# Reading a nanobody interface with a DUF4115 protein

The target is a DUF4115 domain-containing protein from Sphingobacteriaceae.

Target sequence: MPGFVYLPGEKTQMGLPLRITYNDTDLVYQVNTSPINKTTSELEILLNGETITLQKDERSVWIQQGNGPLIDPELAQALGRSVSLRFRM

Starting nanobody, numbered sequentially along the chain: EVQLLESGGGEVQPGGSLRLSCAASGFTVGNAPMSWYRQAPGKQREWVSTILMFGRTYYAESVKGRFTISRDNAKNTLYLQMSSLRAEDTAVYYCAKIVSPSTPTGYGPDTYWGQGTLVTVKP

Backbone model:
């Protein structure tokens, strides 16, 4: 069977919604980046139907990059931190 | 099709107030950065204010404390409340849906603009 990559021991996170509370509002997002590990410094996030790219700088600050609509910088950091904790980055 | 329709401009005395509205269609106002820009006669278009997708706001130094950007997602409308108006605020005001900015004060070539609404602050 062509093209299928199996990653044993990792939870299947693709297609499952994740939640974050920002400004007292629950938001739902998905992480499109795989695999995620301790060296991961770029995340692709699907939020409100838009793709958001986050880059971790050397100071562990998550900054939005790329062509997606600009989100609140505080939310970008909160998303990066939430993903880091969930995926043991 | 994205459309932006500004209203609420008019003539006002110095110190007066106006509320500008920007009715949006073809997208949900809360799902994109939205900005107000203005252009005085003979001048370049100038950034005024931005609201980001989740409520963070930014203001040009010249309008801080006098202008408030807001939105009503149920009415799909962006607002600019202007108070303590001055002669230098005279301009055509434009609503913008910002696509792919790197900063809250920037815009790219794919930005959607309204047709503008004139604000005149009389001498």
């Amino acid at each position: 069977m062509p093209g299928f990559v199996y990653l044993p021991g990792e939870k299947t996170q693709m297609g499952l919604p994740l939640r974050i509370t920002y400004n007292d509002t629950d938001l739902v997002y998905q992480v499109n980046t795989s695999p995620i590990n301790k060296t991961t410094s770029e995340l692709e996030i699907l939020l409100n139907g838009e793709t958001i790219t986050l880059q971790k700088d050397e100071r562990s600050v998550w900054i939005q990059q790329g062509n997606g609509p600009l989100i609140d910088p505080e939310l970008a950091q909160a998303l990066g931190r939430s993903v880091s904790l969930r995926f043991r980055m | 099709e994205v459309q932006l329709l500004e209203s609420g401009g008019g003539e006002v005395q110095p110190g007066g107030s106006l509320r500008l509205s920007c009715a949006a269609s073809g997208f949900t106002v809360g799902n994109a950065p939205m900005s107000w820009y203005r252009q005085a006669p003979g001048k370049q278009r100038e950034w005024v204010s931005t609201i980001l997708m989740f409520g963070r706001t930014y203001y040009a130094e010249s309008v801080k404390g006098r202008f408030t950007i807001s939105r009503d997602n149920a009415k799909n409308t962006l607002y600019l409340q202007m108070s303590s108006l001055r002669a230098e605020d005279t301009a055509v005001y434009y609503c913008a849906k910002i696509v792919s900015p790197s900063t809250p004060t920037g815009y790219g070539p794919d930005t959607y603009w309204g047709q503008g609404t004139l604000v005149t602050v009389k001498p």

Every structure described here, and every gain, loss or lack of change in binding, is computed rather than measured.

## CDR1 and CDR2 along the target's 69–72 stretch

The first variant makes two substitutions, N31H and L52N, in the starting nanobody, which serves as the reference until something outranks it. In CDR1, N31 only grazes target N48, while L52 in CDR2 rests against target L70, I71 and D72. Together the substitutions are predicted to weaken binding greatly, and the nanobody can no longer be placed reliably on the target. Putting a polar amide against two hydrophobic residues is a plausible cause, but the effects of the two changes cannot be separated here.

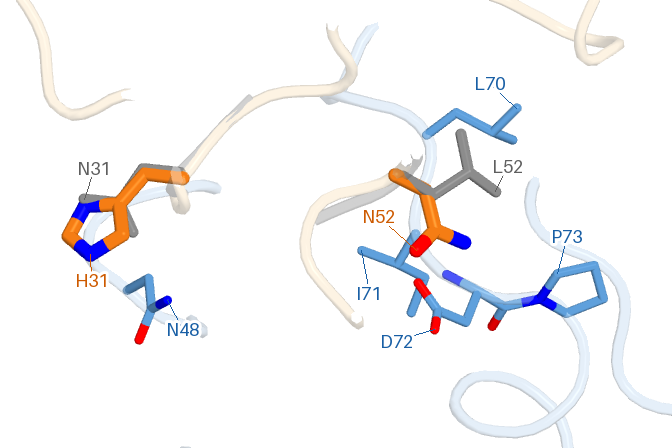
L52N and N31H, with the variant laid onto the reference pose, showing old side chains in gray, new ones in orange and target N48, L70, I71, D72 and P73 in blue. Only one of the repeated predictions is pictured each time, with dashes for its possible hydrogen bonds; the description keeps to bonds found in a majority of the models.

R56G removes a CDR2 arginine that forms a salt bridge with target E74 and meets target D72 through packing and a backbone hydrogen bond. This is predicted to destabilize the complex severely, and no dependable bound structure emerges. Glycine offers no positive charge to this acidic pair and may also loosen the loop.

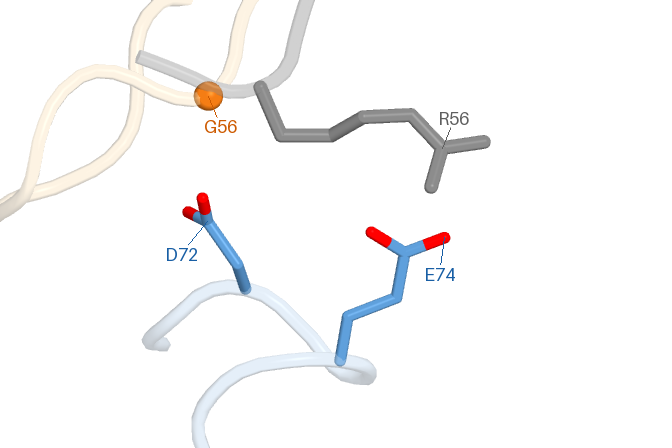
R56G beside target D72 and E74.

In CDR1, P33 sits against target P69 and L70, and P33F exchanges its compact ring for a large aromatic one. Binding is predicted to weaken sharply. The variant's placement is uncertain, but a reasonable inference is that phenylalanine needs more room than the target loop leaves.

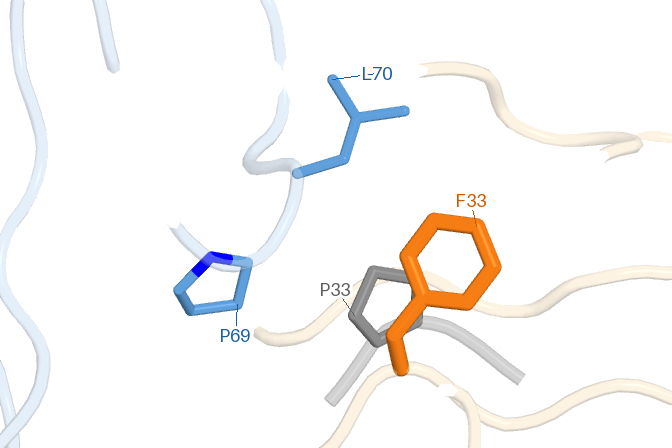
P33F with target P69 and L70.

F54P alters a CDR2 residue that contacts target Y22, L27, L47, N48, I71 and L75 and makes a backbone hydrogen bond to D72. The substitution is predicted to destabilize the complex greatly, leaving no trustworthy pose. Proline probably cannot fill this mostly hydrophobic patch, and it also restricts the backbone and removes its amide hydrogen.

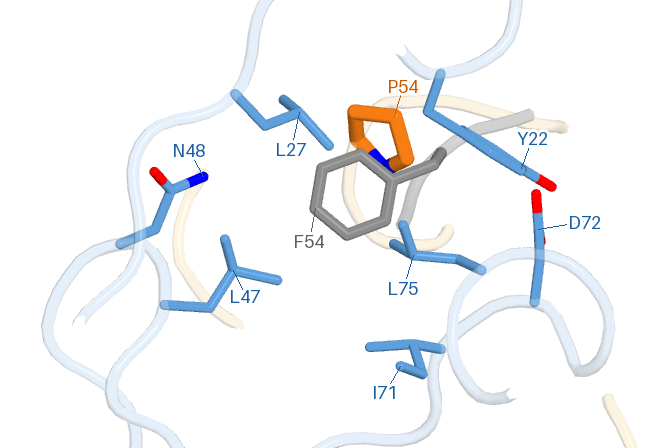
F54P among target Y22, L27, L47, N48, I71, D72 and L75.

Next door, G55H adds a side chain where the nanobody only brushes target D72. It is predicted to weaken binding, though less drastically than the preceding substitutions. With no reliable pose, contacts cannot explain the loss, but glycine may permit a CDR2 turn that histidine adopts less easily.

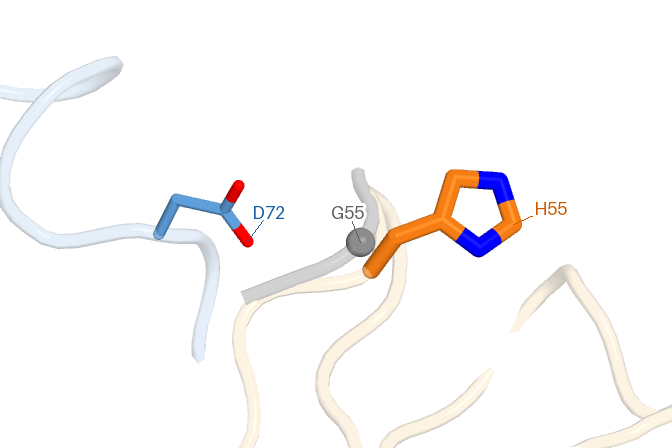
G55H near target D72.

## Around target P69, L70 and N48

P101V changes a CDR3 proline that leans on target L70. Predicted binding stays about the same, so the reference is kept. Valine only skims target G68 and L70, which suggests that close packing by this proline is dispensable.

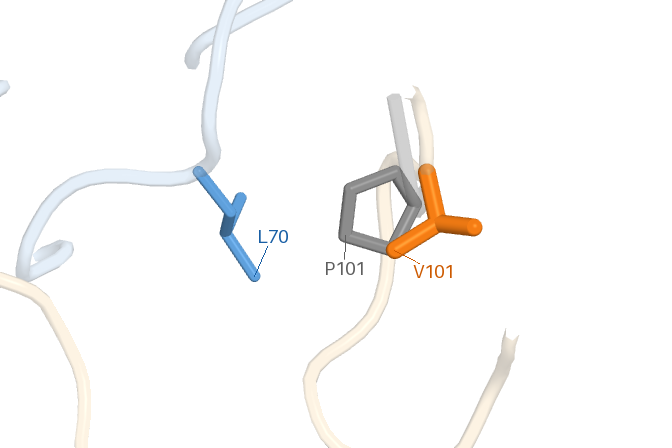
P101V next to target L70.

M53I replaces a CDR2 methionine lying against target P69 with another hydrophobic residue of similar size. The change is predicted to weaken binding greatly, and the bound arrangement is unresolved. Shape may matter here, since isoleucine branches next to the backbone and lacks methionine's flexible reach.

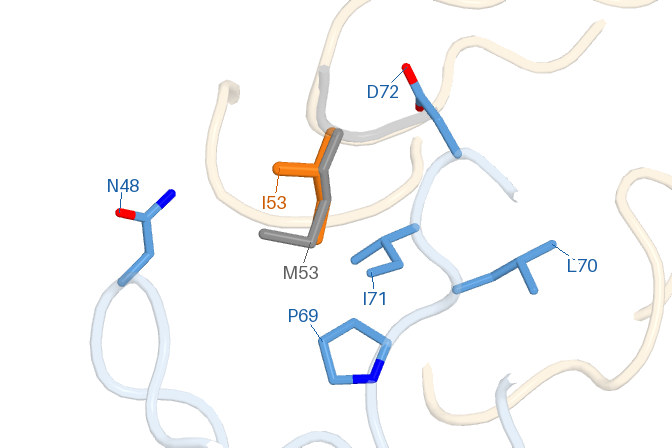
M53I with target N48, P69, L70, I71 and D72.

N31L changes only the CDR1 asparagine that lightly touches target N48. It is predicted to destabilize the complex severely, with no credible pose. So faint a contact does not explain the loss. Both variants lacking N31 fare badly, so this asparagine might help to shape CDR1.

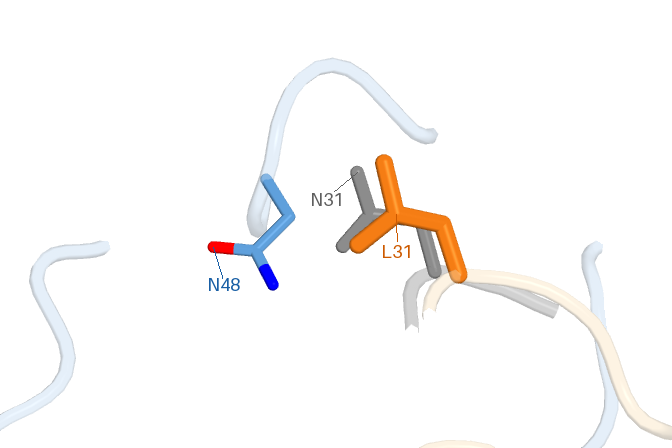
N31L near target N48.

The next variant combines P33S and P101A, replacing the CDR1 proline against target P69 and L70 and the CDR3 proline against L70. The pair is predicted to strengthen binding greatly, and both substitutions enter the new reference.

S33 keeps both of the proline's partners, while A101 has little contact with target L70. Elsewhere, nanobody N31 gains packing with target E50, and M53 with target N48 and E50. F54 loses target Y22, and both F54 and R56 lose their backbone hydrogen bonds to target D72. Removing the rigid prolines may let the loops settle differently, although neither substitution is tested alone and neither can take the credit.

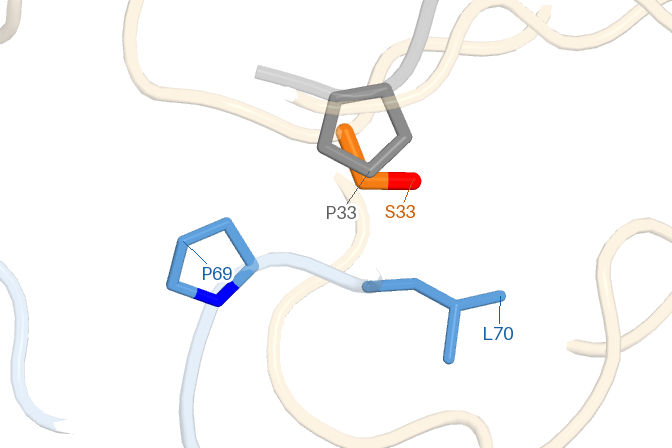
P33S against target P69 and L70.

On this reference, A32T and S100T introduce two threonines. Nanobody A32 has only marginal contact with target P69, and S100 lies against target N67. The combination is predicted to weaken binding sharply and is dropped. T32 still just reaches P69, and T100 only grazes target G66 and N67. Nanobody N31 also loses its packing with target E50, as does S33 with P69. The branched side chains may nudge the loops out of position, but either substitution could be responsible.

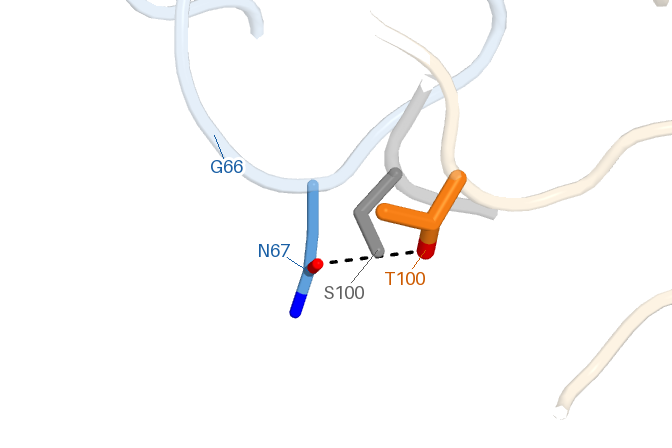
S100T beside target G66 and N67.

M53D places a carboxylate where the nanobody's methionine now contacts target N48, E50, P69 and I71 and shares a backbone hydrogen bond with L70. This is predicted to destabilize the complex greatly, and no convincing pose is found. Aspartate probably gives up nonpolar contact while bringing a negative charge close to target E50.

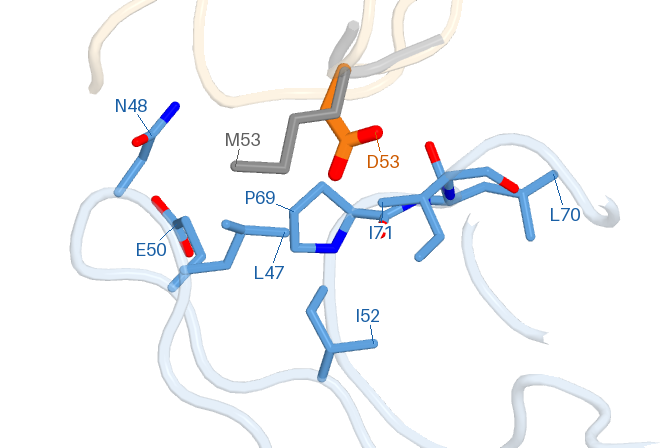
M53D, with the variant laid onto the reference pose, among target L47, N48, E50, I52, P69, L70 and I71.

## The target's 64–71 segment and the loops facing it

In CDR3, T103 is at the edge of contact with target L70, and T103V swaps its hydroxyl for a methyl group. The predicted stability of the complex is essentially unchanged, and threonine stays. Valine likewise only brushes L70. Nanobody S33 gains a hydrogen bond to that leucine's backbone, while P104 loses its packing against it. Added hydrophobicity without added reach seems to offer little here.

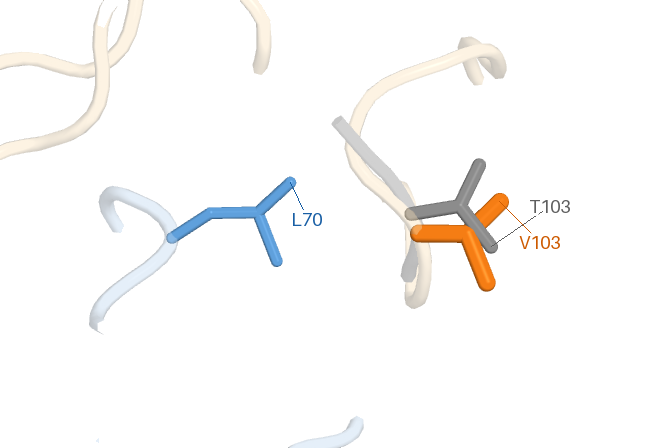
T103V near target L70.

D110Q replaces a CDR3 aspartate that scarcely reaches target N67. It is predicted to strengthen binding and is carried into the reference. Q110 forms a hydrogen bond with N67, probably helped by a longer side chain whose amide can both donate and accept.

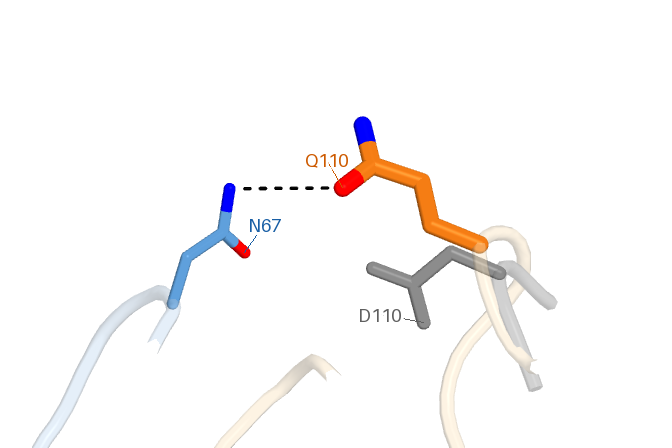
D110Q with target N67.

M53N puts a neutral amide in place of the CDR2 methionine. In the current reference, M53 contacts target L47, N48, E50, P69 and I71 and keeps its backbone hydrogen bond with L70. Binding is predicted to weaken greatly. The nanobody adopts a different pose, with N53 against target E74. Since isoleucine, aspartate and asparagine all fare badly, neither charge nor polarity alone accounts for the pattern, and the site appears to favor a long, unbranched, nonpolar chain.

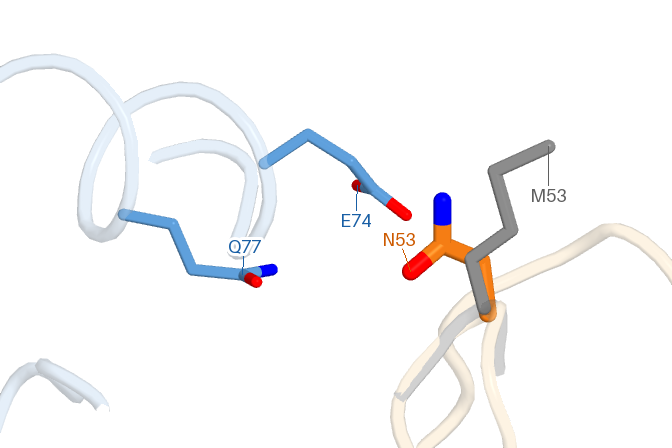
M53N, with the reference nanobody laid onto the new pose, beside target E74 and Q77.

T103W brings a large indole ring to the CDR3 position where threonine lightly touches target L70. The substitution is predicted to stabilize the complex, and this variant becomes the reference.

W103 lies against L70, and the rest of CDR3 adjusts. S100 gains contact with target Q64 and a backbone hydrogen bond with target G68, while A101 meets target G66. In exchange, nanobody V99 loses its backbone bond with G68, P104 its packing with L70, and L52 its packing with target I71. Given the neutral result for valine, the likely advantage is tryptophan's reach and broad surface.

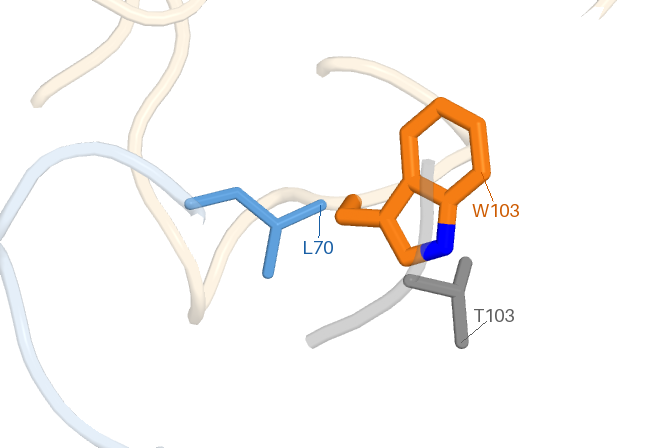
T103W against target L70.

S33I enlarges the CDR1 serine that contacts target P69 and L70 and hydrogen-bonds to the L70 backbone. It is predicted to destabilize the complex severely, so serine stays. No reliable pose is available, but isoleucine lacks the hydroxyl and probably crowds the target loop. Crowding would fit the whole series at this position, where proline and serine are accommodated and phenylalanine and isoleucine are not.

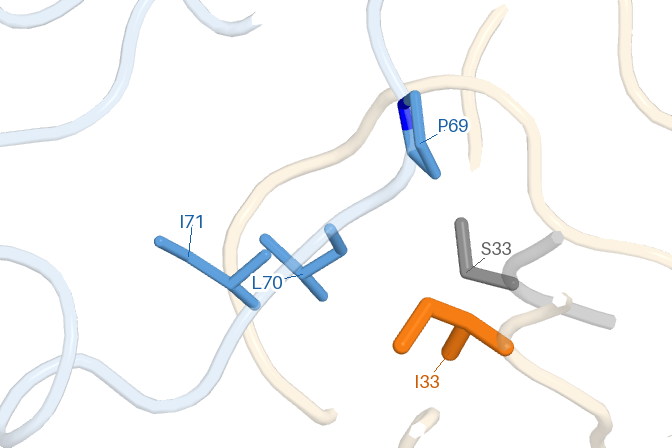
S33I with target P69, L70 and I71.

## The interface as a whole

The best design carries P33S, P101A, T103W and D110Q. Together they are predicted to strengthen binding greatly over the starting nanobody, and the interface is modelled with confidence.

Final nanobody: EVQLLESGGGEVQPGGSLRLSCAASGFTVGNASMSWYRQAPGKQREWVSTILMFGRTYYAESVKGRFTISRDNAKNTLYLQMSSLRAEDTAVYYCAKIVSASWPTGYGPQTYWGQGTLVTVKP

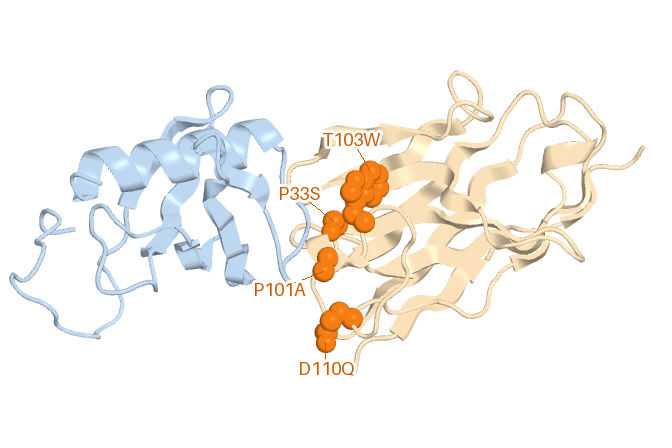
The final complex, with the target in pale blue, the nanobody in pale orange and the side chains that differ from the start as orange spheres.

The predictions favor a binder that surrounds target L70 and its loop with all three CDRs. In CDR2, they favor a flexible methionine at 53, reaching from target P69 and I71 to L47, N48 and E50, and an aromatic F54 against target L27, L47, I71 and L75. A positive R56 pairs with target D72 and E74. Glycine is preferred to histidine at 55, and hydrophobic L52 covers target L70, though its own contribution is not isolated.

In CDR1, the preference is for asparagine at 31, beside target E50, and a small residue at 33, where serine can bond to the L70 backbone. In CDR3, it is for a large aromatic at 103 against target L70 and glutamine at 110 against target N67. Small S100 and A101 make backbone hydrogen bonds with target G68 and G66, respectively, and position 101 appears fairly tolerant.

The changes to avoid in the binder, by these predictions, are bulk at 33, leucine at 31, branched or short polar residues at 53, proline at 54 and glycine at 56. The pairs N31H with L52N and A32T with S100T are also disfavored.